A tyrosine on one helix of bacterial DNA primase is the landmark of this site: the nanobody's CDR1 and CDR2 both meet it, while CDR3 reaches across to acidic residues and a serine-bearing loop. All structures and binding effects described here are predicted by computation, and none has been measured.

Target sequence: MEPQVIHLDIAKMPLTDFMKALGQEHPVAADGDLRIYNSPYDSSAKGTMVINVRTNLWRDTKSGANGGIYDLAYEMTGCANKSELNRYIAGEMNALQKKQLKAEEKTEPPKPKRKMRL

Starting nanobody: ELQLVESGGGLVQAGGSLTVSCAASGFAMRRFYMGWSRQAPGKERELVAGINVFGSADYADTVKGRFTISRDNAKNTLYLQMNSLKPEDTAMYYCARPRGGRGLGNLEKWYWGQGTQVTVSG

Here is the predicted structure of the unmutated complex.
């Protein structure tokens, strides 16, 4: 039986990767399994987004909103349709990947690596 | 430092056309639902056009077929093309963005610009 390959399993995507796509490369704080971010949807809310990297769930300590990646995409978009949420998440992750490839292209000098032979 | 700055308002004759613009800063416009609202003297503010993150637009019945919302994500700019203008379209026009998905139904809590006046005579 051939395994079925799923190229993008959005439901299992780390929230921290999605936060990078939303413009927050690093948390503002970390403590154990927790990563603290500024809100990606409420520009006035600093340090209110708590992500647990073990459960891959988030909570907004200001509004009380919480959930997984689809709930965060809902907060960004107002769209409740799962197909649209998948498209949004994939689109933002694709845009991040393109940006990272461009950045590597600009800053990556040609660099032959010599390995020690024993 | 979210800012929304509207421009392009003015005086226009009934049946004429006008485009208003909104320059956004402090956020990437492509990530959010964006809208245009208006407020005429003595009336409540109303959302007349919105555009979702995928470019699908929706319109109030009173402007449908006459107004077109669009955006240029590279310029972080939102547009409203208004055709076949009527005196009833006279209002202050505001660029707007919700604070989050749960805020879509609460127009008064959105982020707003200063507005641009559109006056339709005749």
């Amino acid at each position: 039986m051939e395994p079925q390959v799923i190229h993008l399993d959005i439901a299992k995507m780390p929230l921290t990767d999605f936060m990078k796509a939303l413009g927050q490369e690093h948390p503002v704080a970390a403590d154990g399994d927790l990563r603290i971010y500024n809100s990606p949807y409420d520009s006035s809310a600093k340090g209110t987004m708590v992500i647990n990297v073990r459960t891959n769930l988030w909570r907004d300590t200001k509004s009380g909103a919480n959930g997984g990646i689809y709930d965060l995409a809902y907060e960004m978009t107002g769209c409740a349709n799962k197909s649209e949420l998948n498209r949004y998440i994939a689109g933002e992750m694709n845009a991040l990947q393109k940006k990272q490839l461009k950045a590597e292209e600009k800053t990556e000098p040609p660099k032959p690596k010599r390995k020690m032979r024993l | 430092e979210l800012q929304l700055v509207e421009s392009g308002g003015g005086l226009v004759q009934a049946g004429g056309s006008l485009t208003v613009s909104c320059a956004a800063s402090g956020f990437a416009m492509r990530r959010f639902y964006m809208g245009w609202s208006r407020q005429a003297p003595g009336k409540e503010r109303e959302l007349v056009a919105g555009i979702n993150v995928f470019g699908s637009a929706d319109y109030a019945d009173t402007v449908k077929g006459r107004f077109t919302i669009s955006r240029d994500n590279a310029k972080n700019t939102l547009y409203l093309q208004m055709n076949s203008l009527k005196p009833e379209d006279t209002a202050m026009y505001y660029c707007a963005r919700p604070r989050g998905g749960r805020g879509l139904g609460n127009l008064e809590k959105w982020y707003w610009g200063q507005g641009t006046q559109v006056t339709v005579s005749g």

Numbering runs sequentially along each chain, not by an antibody scheme. The landmark is target Tyr88, which lies against binder Val53 and Phe54. Binder arginines pair with the target's acids: Arg30 and Arg31 with Glu92, Arg99 with Asp42, and Arg102 with Glu75. Each step is compared with the parent sequence, the best design up to that point.

## Step 1: Position 30

Arg30→Asn in CDR1 is expected to hurt badly and is dropped. The arginine forms a salt bridge with target Glu92, whereas the variant has no reliably modelled pose. Asparagine is short and neutral, so it probably cannot replace that pairing.

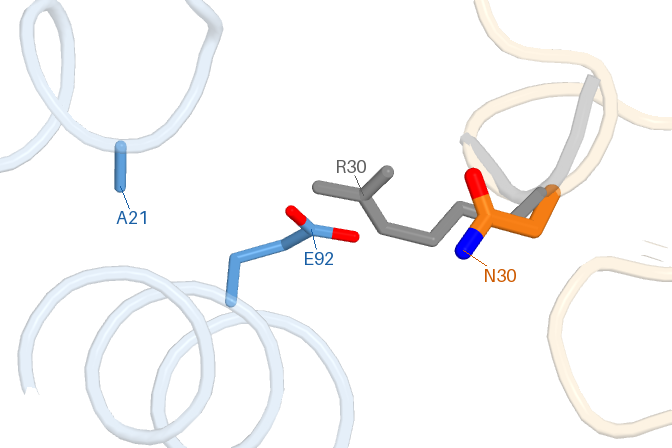
Arg30→Asn overlaid on the parent pose, with the old side chain gray, the new one orange, and target Ala21 and Glu92 blue. Throughout, dashed lines are the polar contacts of just the one model drawn; the text follows the consensus of the predictions, so the two can differ.

## Step 2: Positions 97 and 102

Together, Arg97→Tyr and Arg102→Leu are expected to hurt greatly, so the parent sequence stands. In CDR3, Arg97 hydrogen-bonds to the backbone of target Tyr41, while Arg102 bonds to the Ser63 backbone, rests on Ala65 and pairs with Glu75. The variant cannot be placed with confidence, and neither mutation can be blamed alone.

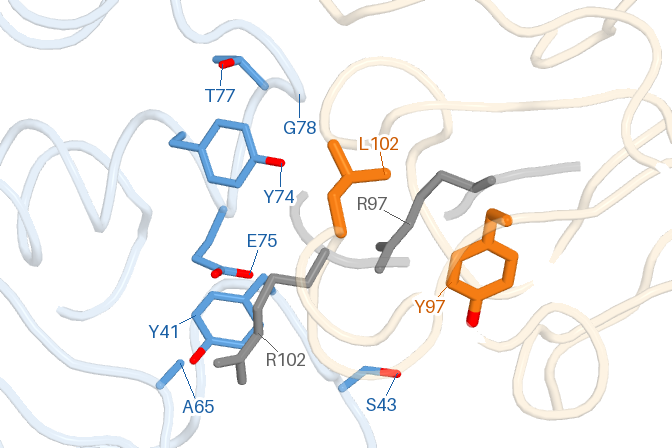
Arg97→Tyr and Arg102→Leu with target Tyr41, Ala65 and Glu75.

## Step 3: Position 101

Gly101→Glu is expected to hurt and is not kept. This CDR3 glycine uses its backbone to hydrogen-bond with target Glu75. The variant's pose is uncertain, but repulsion between neighbouring carboxylates is a plausible cause.

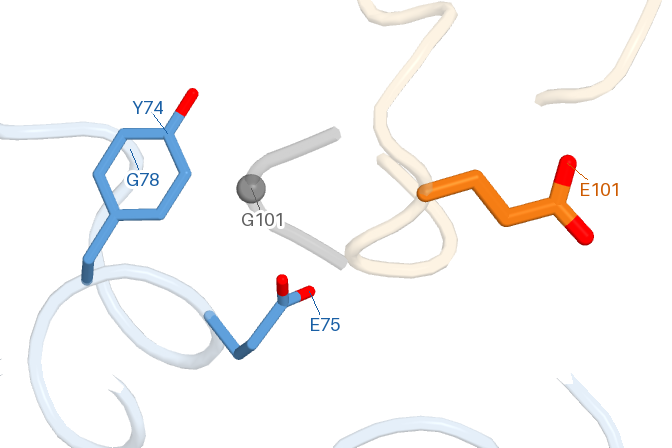
Gly101→Glu overlaid on the parent pose beside target Tyr74, Glu75 and Gly78.

## Step 4: Position 54

In CDR2, Phe54→His is expected to hurt severely, and phenylalanine stays. Its ring lies against target Glu84, Arg87 and Tyr88. Histidine yields no dependable complex, perhaps because a smaller, more polar ring covers this helix face poorly.

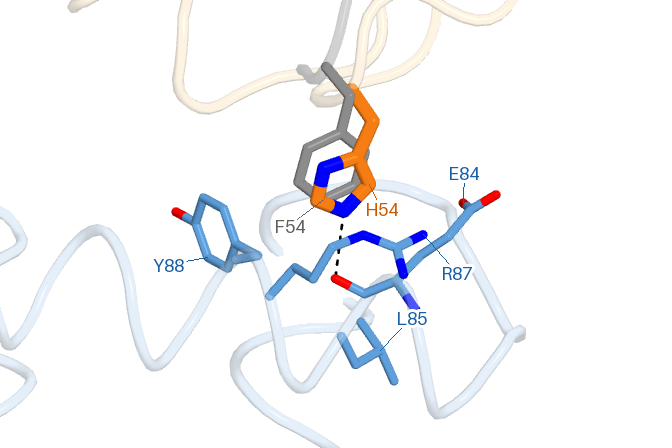
Phe54→His with target Glu84, Leu85, Arg87 and Tyr88.

## Step 5: Positions 99 and 111

Arg99→Met with Tyr111→His is expected to help, and both CDR3 mutations enter the parent sequence. Met99 replaces a salt bridge to target Asp42 with packing against that residue. His111 gives up the tyrosine's hydrogen bond to Asp42, keeps the one to the target's Ser43 backbone, and adds packing and a side-chain hydrogen bond with Ser43. Elsewhere, binder Arg31 shifts its packing from target Met76 to Glu92. A closer fit around Ser43 may outweigh the lost bonds, but the mutations' shares cannot be separated.

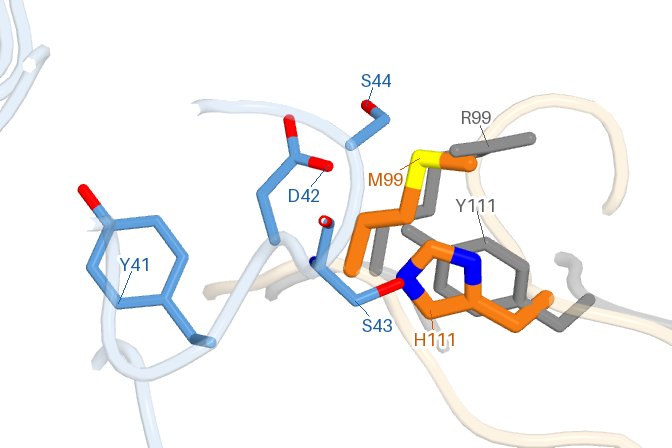
Arg99→Met and Tyr111→His along target Tyr41, Asp42, Ser43 and Ser44.

## Step 6: Position 54

Applied to the new parent sequence, Phe54→His is again expected to hurt severely and is discarded. Phenylalanine still covers target Glu84, Arg87 and Tyr88, and histidine again leaves the pose unresolved. The altered CDR3 does not appear to compensate.

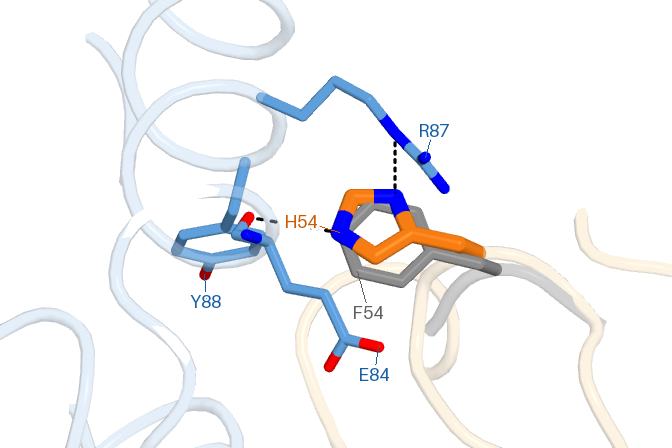
Phe54→His beside target Glu84, Arg87 and Tyr88.

## Step 7: Position 111

His111→Leu is expected to hurt a great deal, so histidine remains. No trustworthy pose emerges. Leucine's side chain cannot make the hydrogen bonds that histidine offers target Ser43, or those tyrosine made earlier, which suggests that this position needs a polar group.

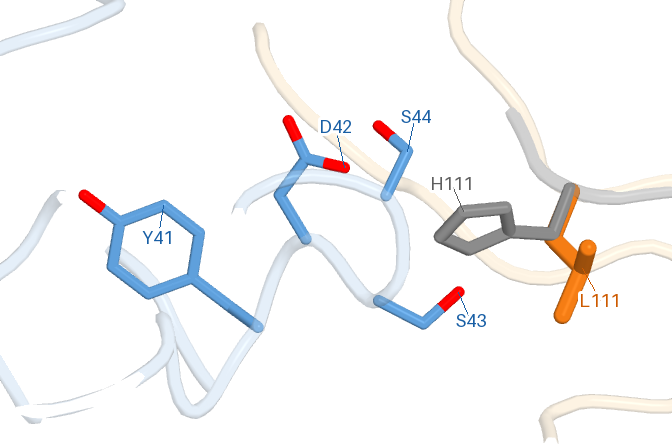
His111→Leu overlaid on the parent pose near target Asp42, Ser43 and Ser44.

## Step 8: Position 30

The mutation Arg30→Leu is expected to hurt heavily and is set aside. Leucine has no charge to offer target Glu92, and the variant finds no convincing placement. A hydrophobic side chain seems to replace the salt bridge no better than a neutral polar one.

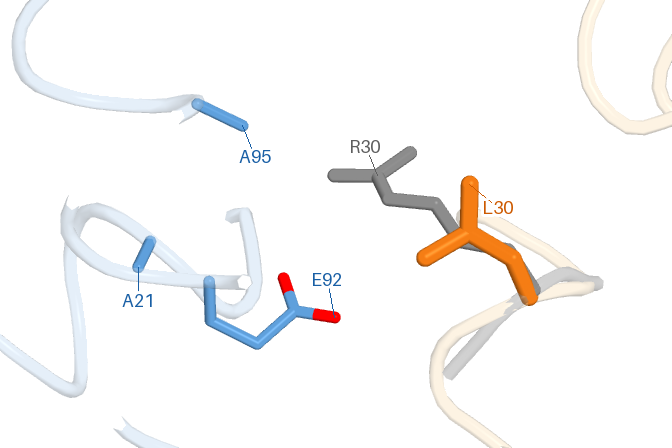
Arg30→Leu with target Ala21, Glu92 and Ala95.

## Step 9: Position 30

Arg30→Lys is also expected to hurt badly, leaving arginine in place. Lysine preserves the positive charge, yet its complex is uncertain. The pairing with target Glu92 may therefore depend on arginine's longer reach or its flat guanidinium group.

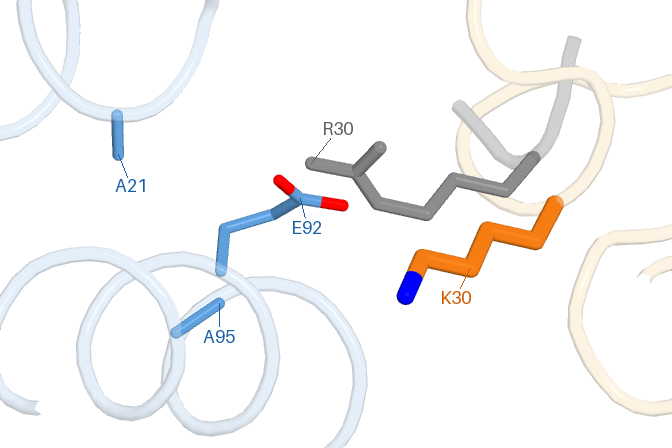
Arg30→Lys near target Ala21, Glu92 and Ala95.

## Step 10: Position 101

Gly101→Asp is expected to hurt greatly and is rejected. Where glycine bonds through its backbone to target Glu75, aspartate gives no reliable pose. As with glutamate, placing an acid beside an acid is the likely problem.

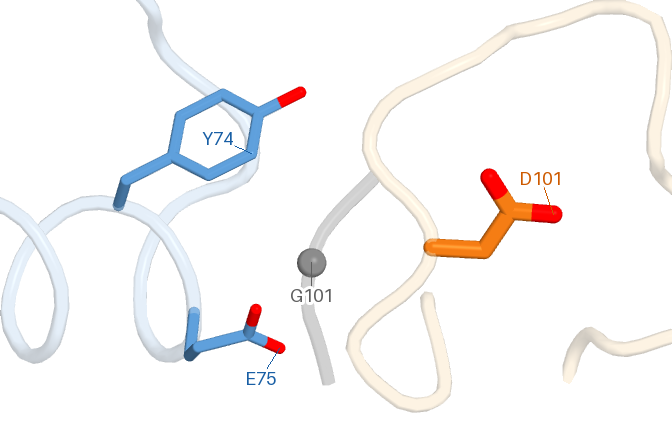
Gly101→Asp beside target Tyr74 and Glu75.

## Step 11: Positions 31 and 100

Combining Arg31→Met and Gly100→His is expected to hurt severely, and neither is kept. Arg31 hydrogen-bonds to the backbones of target Ala21 and Leu22, pairs with Glu92, and bonds through its own backbone to Tyr88. Gly100 only grazes target Tyr41 and Glu75. Methionine lacks arginine's polar tip, but with the pose unresolved, added bulk at position 100 could also be responsible.

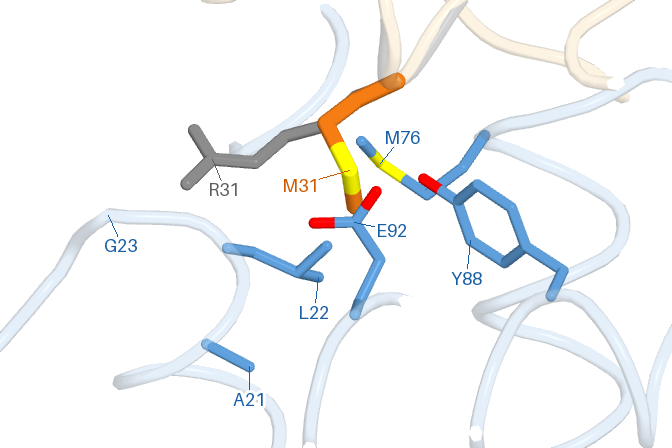
Arg31→Met overlaid on the parent pose among target Ala21, Leu22, Tyr88 and Glu92.

## Step 12: Positions 100 and 111

Gly100→Lys plus His111→Phe is expected to hurt heavily, so the parent sequence is unchanged. Phenylalanine retains a ring but cannot hydrogen-bond to target Ser43 as histidine does, and lysine adds a long side chain where glycine hardly meets the target. Either could explain why the variant cannot be reliably placed.

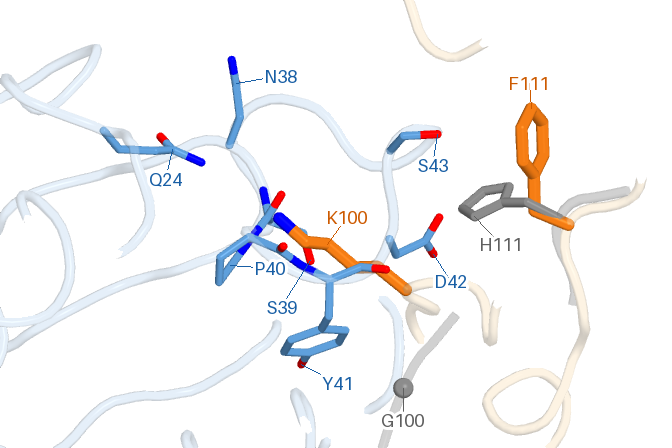
Gly100→Lys and His111→Phe overlaid on the parent pose near target Pro40, Tyr41, Asp42 and Ser43.

## Step 13: Position 101

Gly101→Ala is expected to help greatly and joins the parent sequence. Alanine preserves the backbone hydrogen bonds to target Glu75 and adds packing against Tyr74 and Glu75. Its methyl group appears to fill a small space without the negative charge that glutamate and aspartate bring. It may also make the loop less flexible.

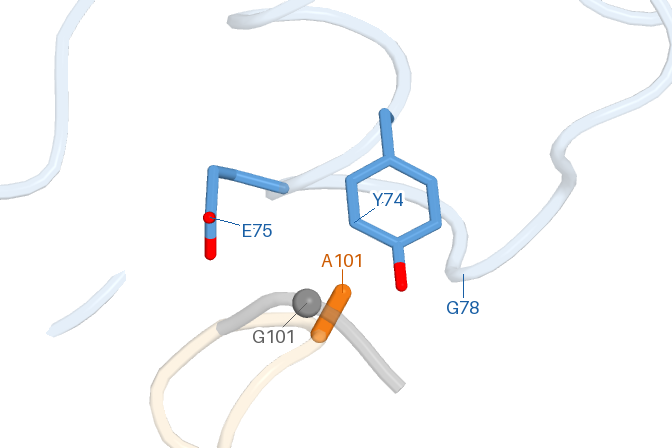
Gly101→Ala with target Tyr74, Glu75 and Gly78.

## Step 14: Position 33

In CDR1, Tyr33→Pro is expected to help by a wide margin and is carried forward. Tyrosine merely brushes target Met76 and Thr77, whereas proline sits against Thr77. Binder Met99 also gains contact with target Ser43, while His111 loses its packing there and its bond to that backbone. Proline's compact ring may fit better or steady the loop, though these modest contact changes do not fully explain so large a gain.

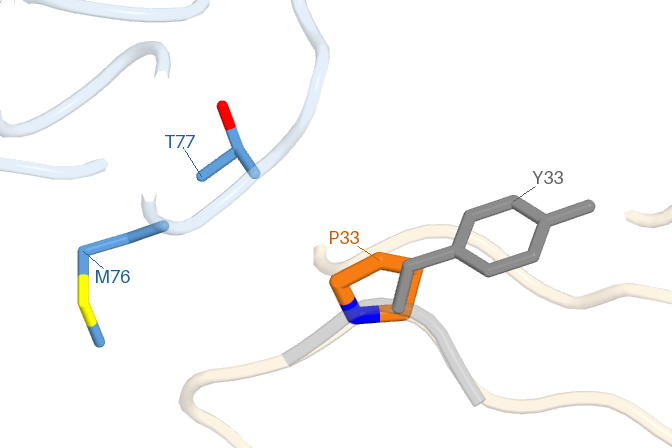
Tyr33→Pro beside target Met76 and Thr77.

## Step 15: Positions 99 and 101

The reversions Met99→Arg and Ala101→Gly are together expected to hurt and are not adopted. Arg99 trades packing on target Asp42 and Ser43 for a salt bridge with Asp42 and a hydrogen bond to Ser44. Gly101 loses its packing on target Tyr74 and Glu75 but bonds to both through its backbone. Binder Arg102 gains a backbone bond to Glu75, and His111 recovers its lost Ser43 contacts. Extra polar contacts thus need not improve a design. Step 13 suggests that the missing methyl matters, although this pair does not isolate it.

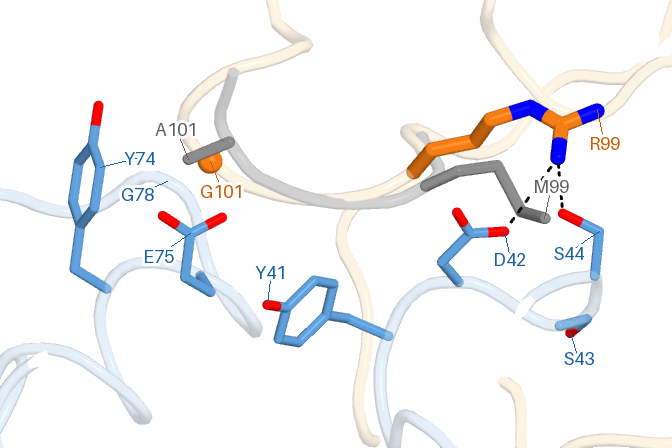
Met99→Arg and Ala101→Gly with target Asp42, Ser43, Ser44, Tyr74 and Glu75.

## Step 16: Positions 101 and 102

Ala101→Asn with Arg102→Leu is expected to hurt badly, and both are dropped. Asn101 keeps alanine's contacts, adding a hydrogen bond to target Tyr74 and packing on Gly78. Leu102, however, loses arginine's hold on the target's Ser63 backbone and Ala65, and only skims Glu75. That loss is the more visible explanation, but Arg102→Leu is never tested alone.

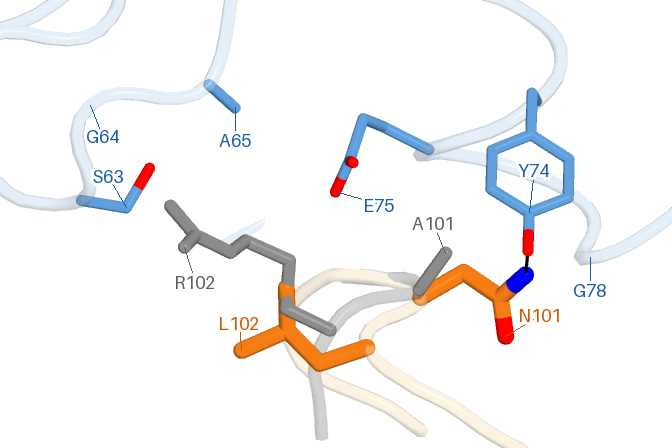
Ala101→Asn and Arg102→Leu with target Ser63, Ala65, Tyr74 and Glu75.

## Step 17: Position 100

On its own, Gly100→Tyr is expected to hurt severely, so glycine stays. Tyrosine turns a glancing contact with target Tyr41 into packing, but binder Met99 loses its contacts with Asp42 and Ser43. The ring may displace its neighbour, or the loop may need glycine's backbone freedom.

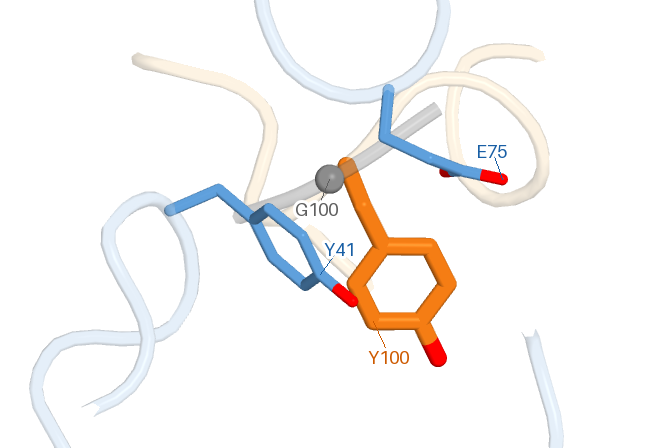
Gly100→Tyr with target Tyr41 and Glu75.

## Step 18: Positions 54 and 99

Pairing Phe54→Arg with Met99→Arg is expected to hurt greatly, and neither is retained. Charged side chains replace the ring against target Glu84, Arg87 and Tyr88 and the methionine against Asp42 and Ser43, and no credible pose results. The histidine variants make position 54 a suspect without settling the matter.

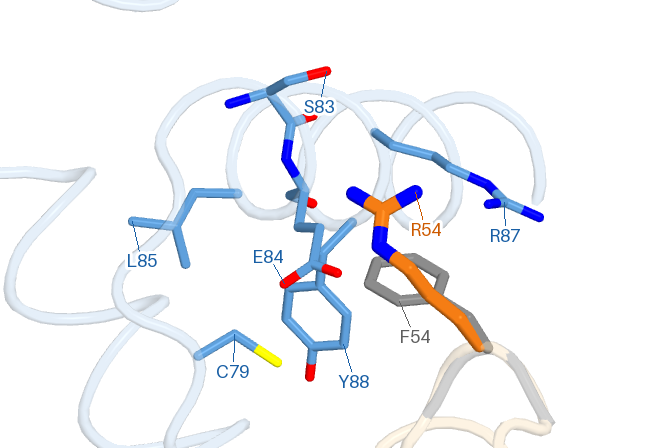
Phe54→Arg overlaid on the parent pose near target Glu84, Arg87 and Tyr88.

## What the predictions favor

The best design carries Tyr33→Pro, Arg99→Met, Gly101→Ala and Tyr111→His. It is predicted to be far better than the starting nanobody, and its interface is modelled with confidence.

Final sequence: ELQLVESGGGLVQAGGSLTVSCAASGFAMRRFPMGWSRQAPGKERELVAGINVFGSADYADTVKGRFTISRDNAKNTLYLQMNSLKPEDTAMYYCARPMGARGLGNLEKWHWGQGTQVTVSG

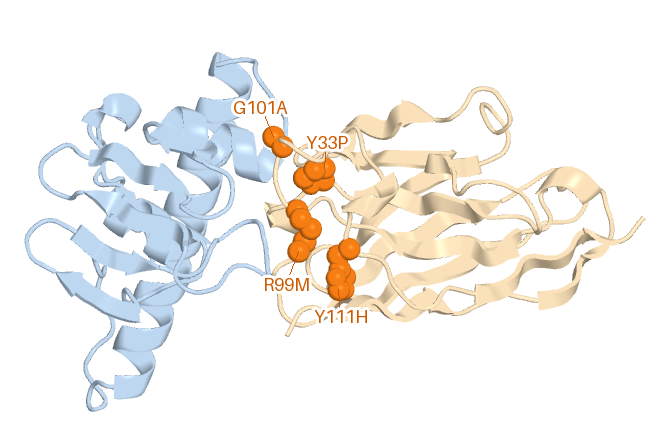
The final complex, with the target pale blue, the binder pale orange and side chains that differ from the start as orange spheres.

Along the target helix bearing Tyr88 and Glu92, the predictions favor arginine at binder position 30 and phenylalanine at 54, where even lysine and histidine, respectively, fare poorly. Binder Arg31, Arg97 and Arg102 all hydrogen-bond to target backbone and look worth keeping, although the evidence comes from paired mutations.

Against target Tyr74, Glu75 and Thr77, they favor compact, uncharged side chains: alanine at binder position 101 and proline at 33. At the target's Asp42–Ser43 loop, they favor binder Met99 and His111 as a pair, with glycine at 100. The changes to avoid are acids at 101, bulk at 100, side chains unable to hydrogen-bond at 111, and polar replacements for the ring at 54.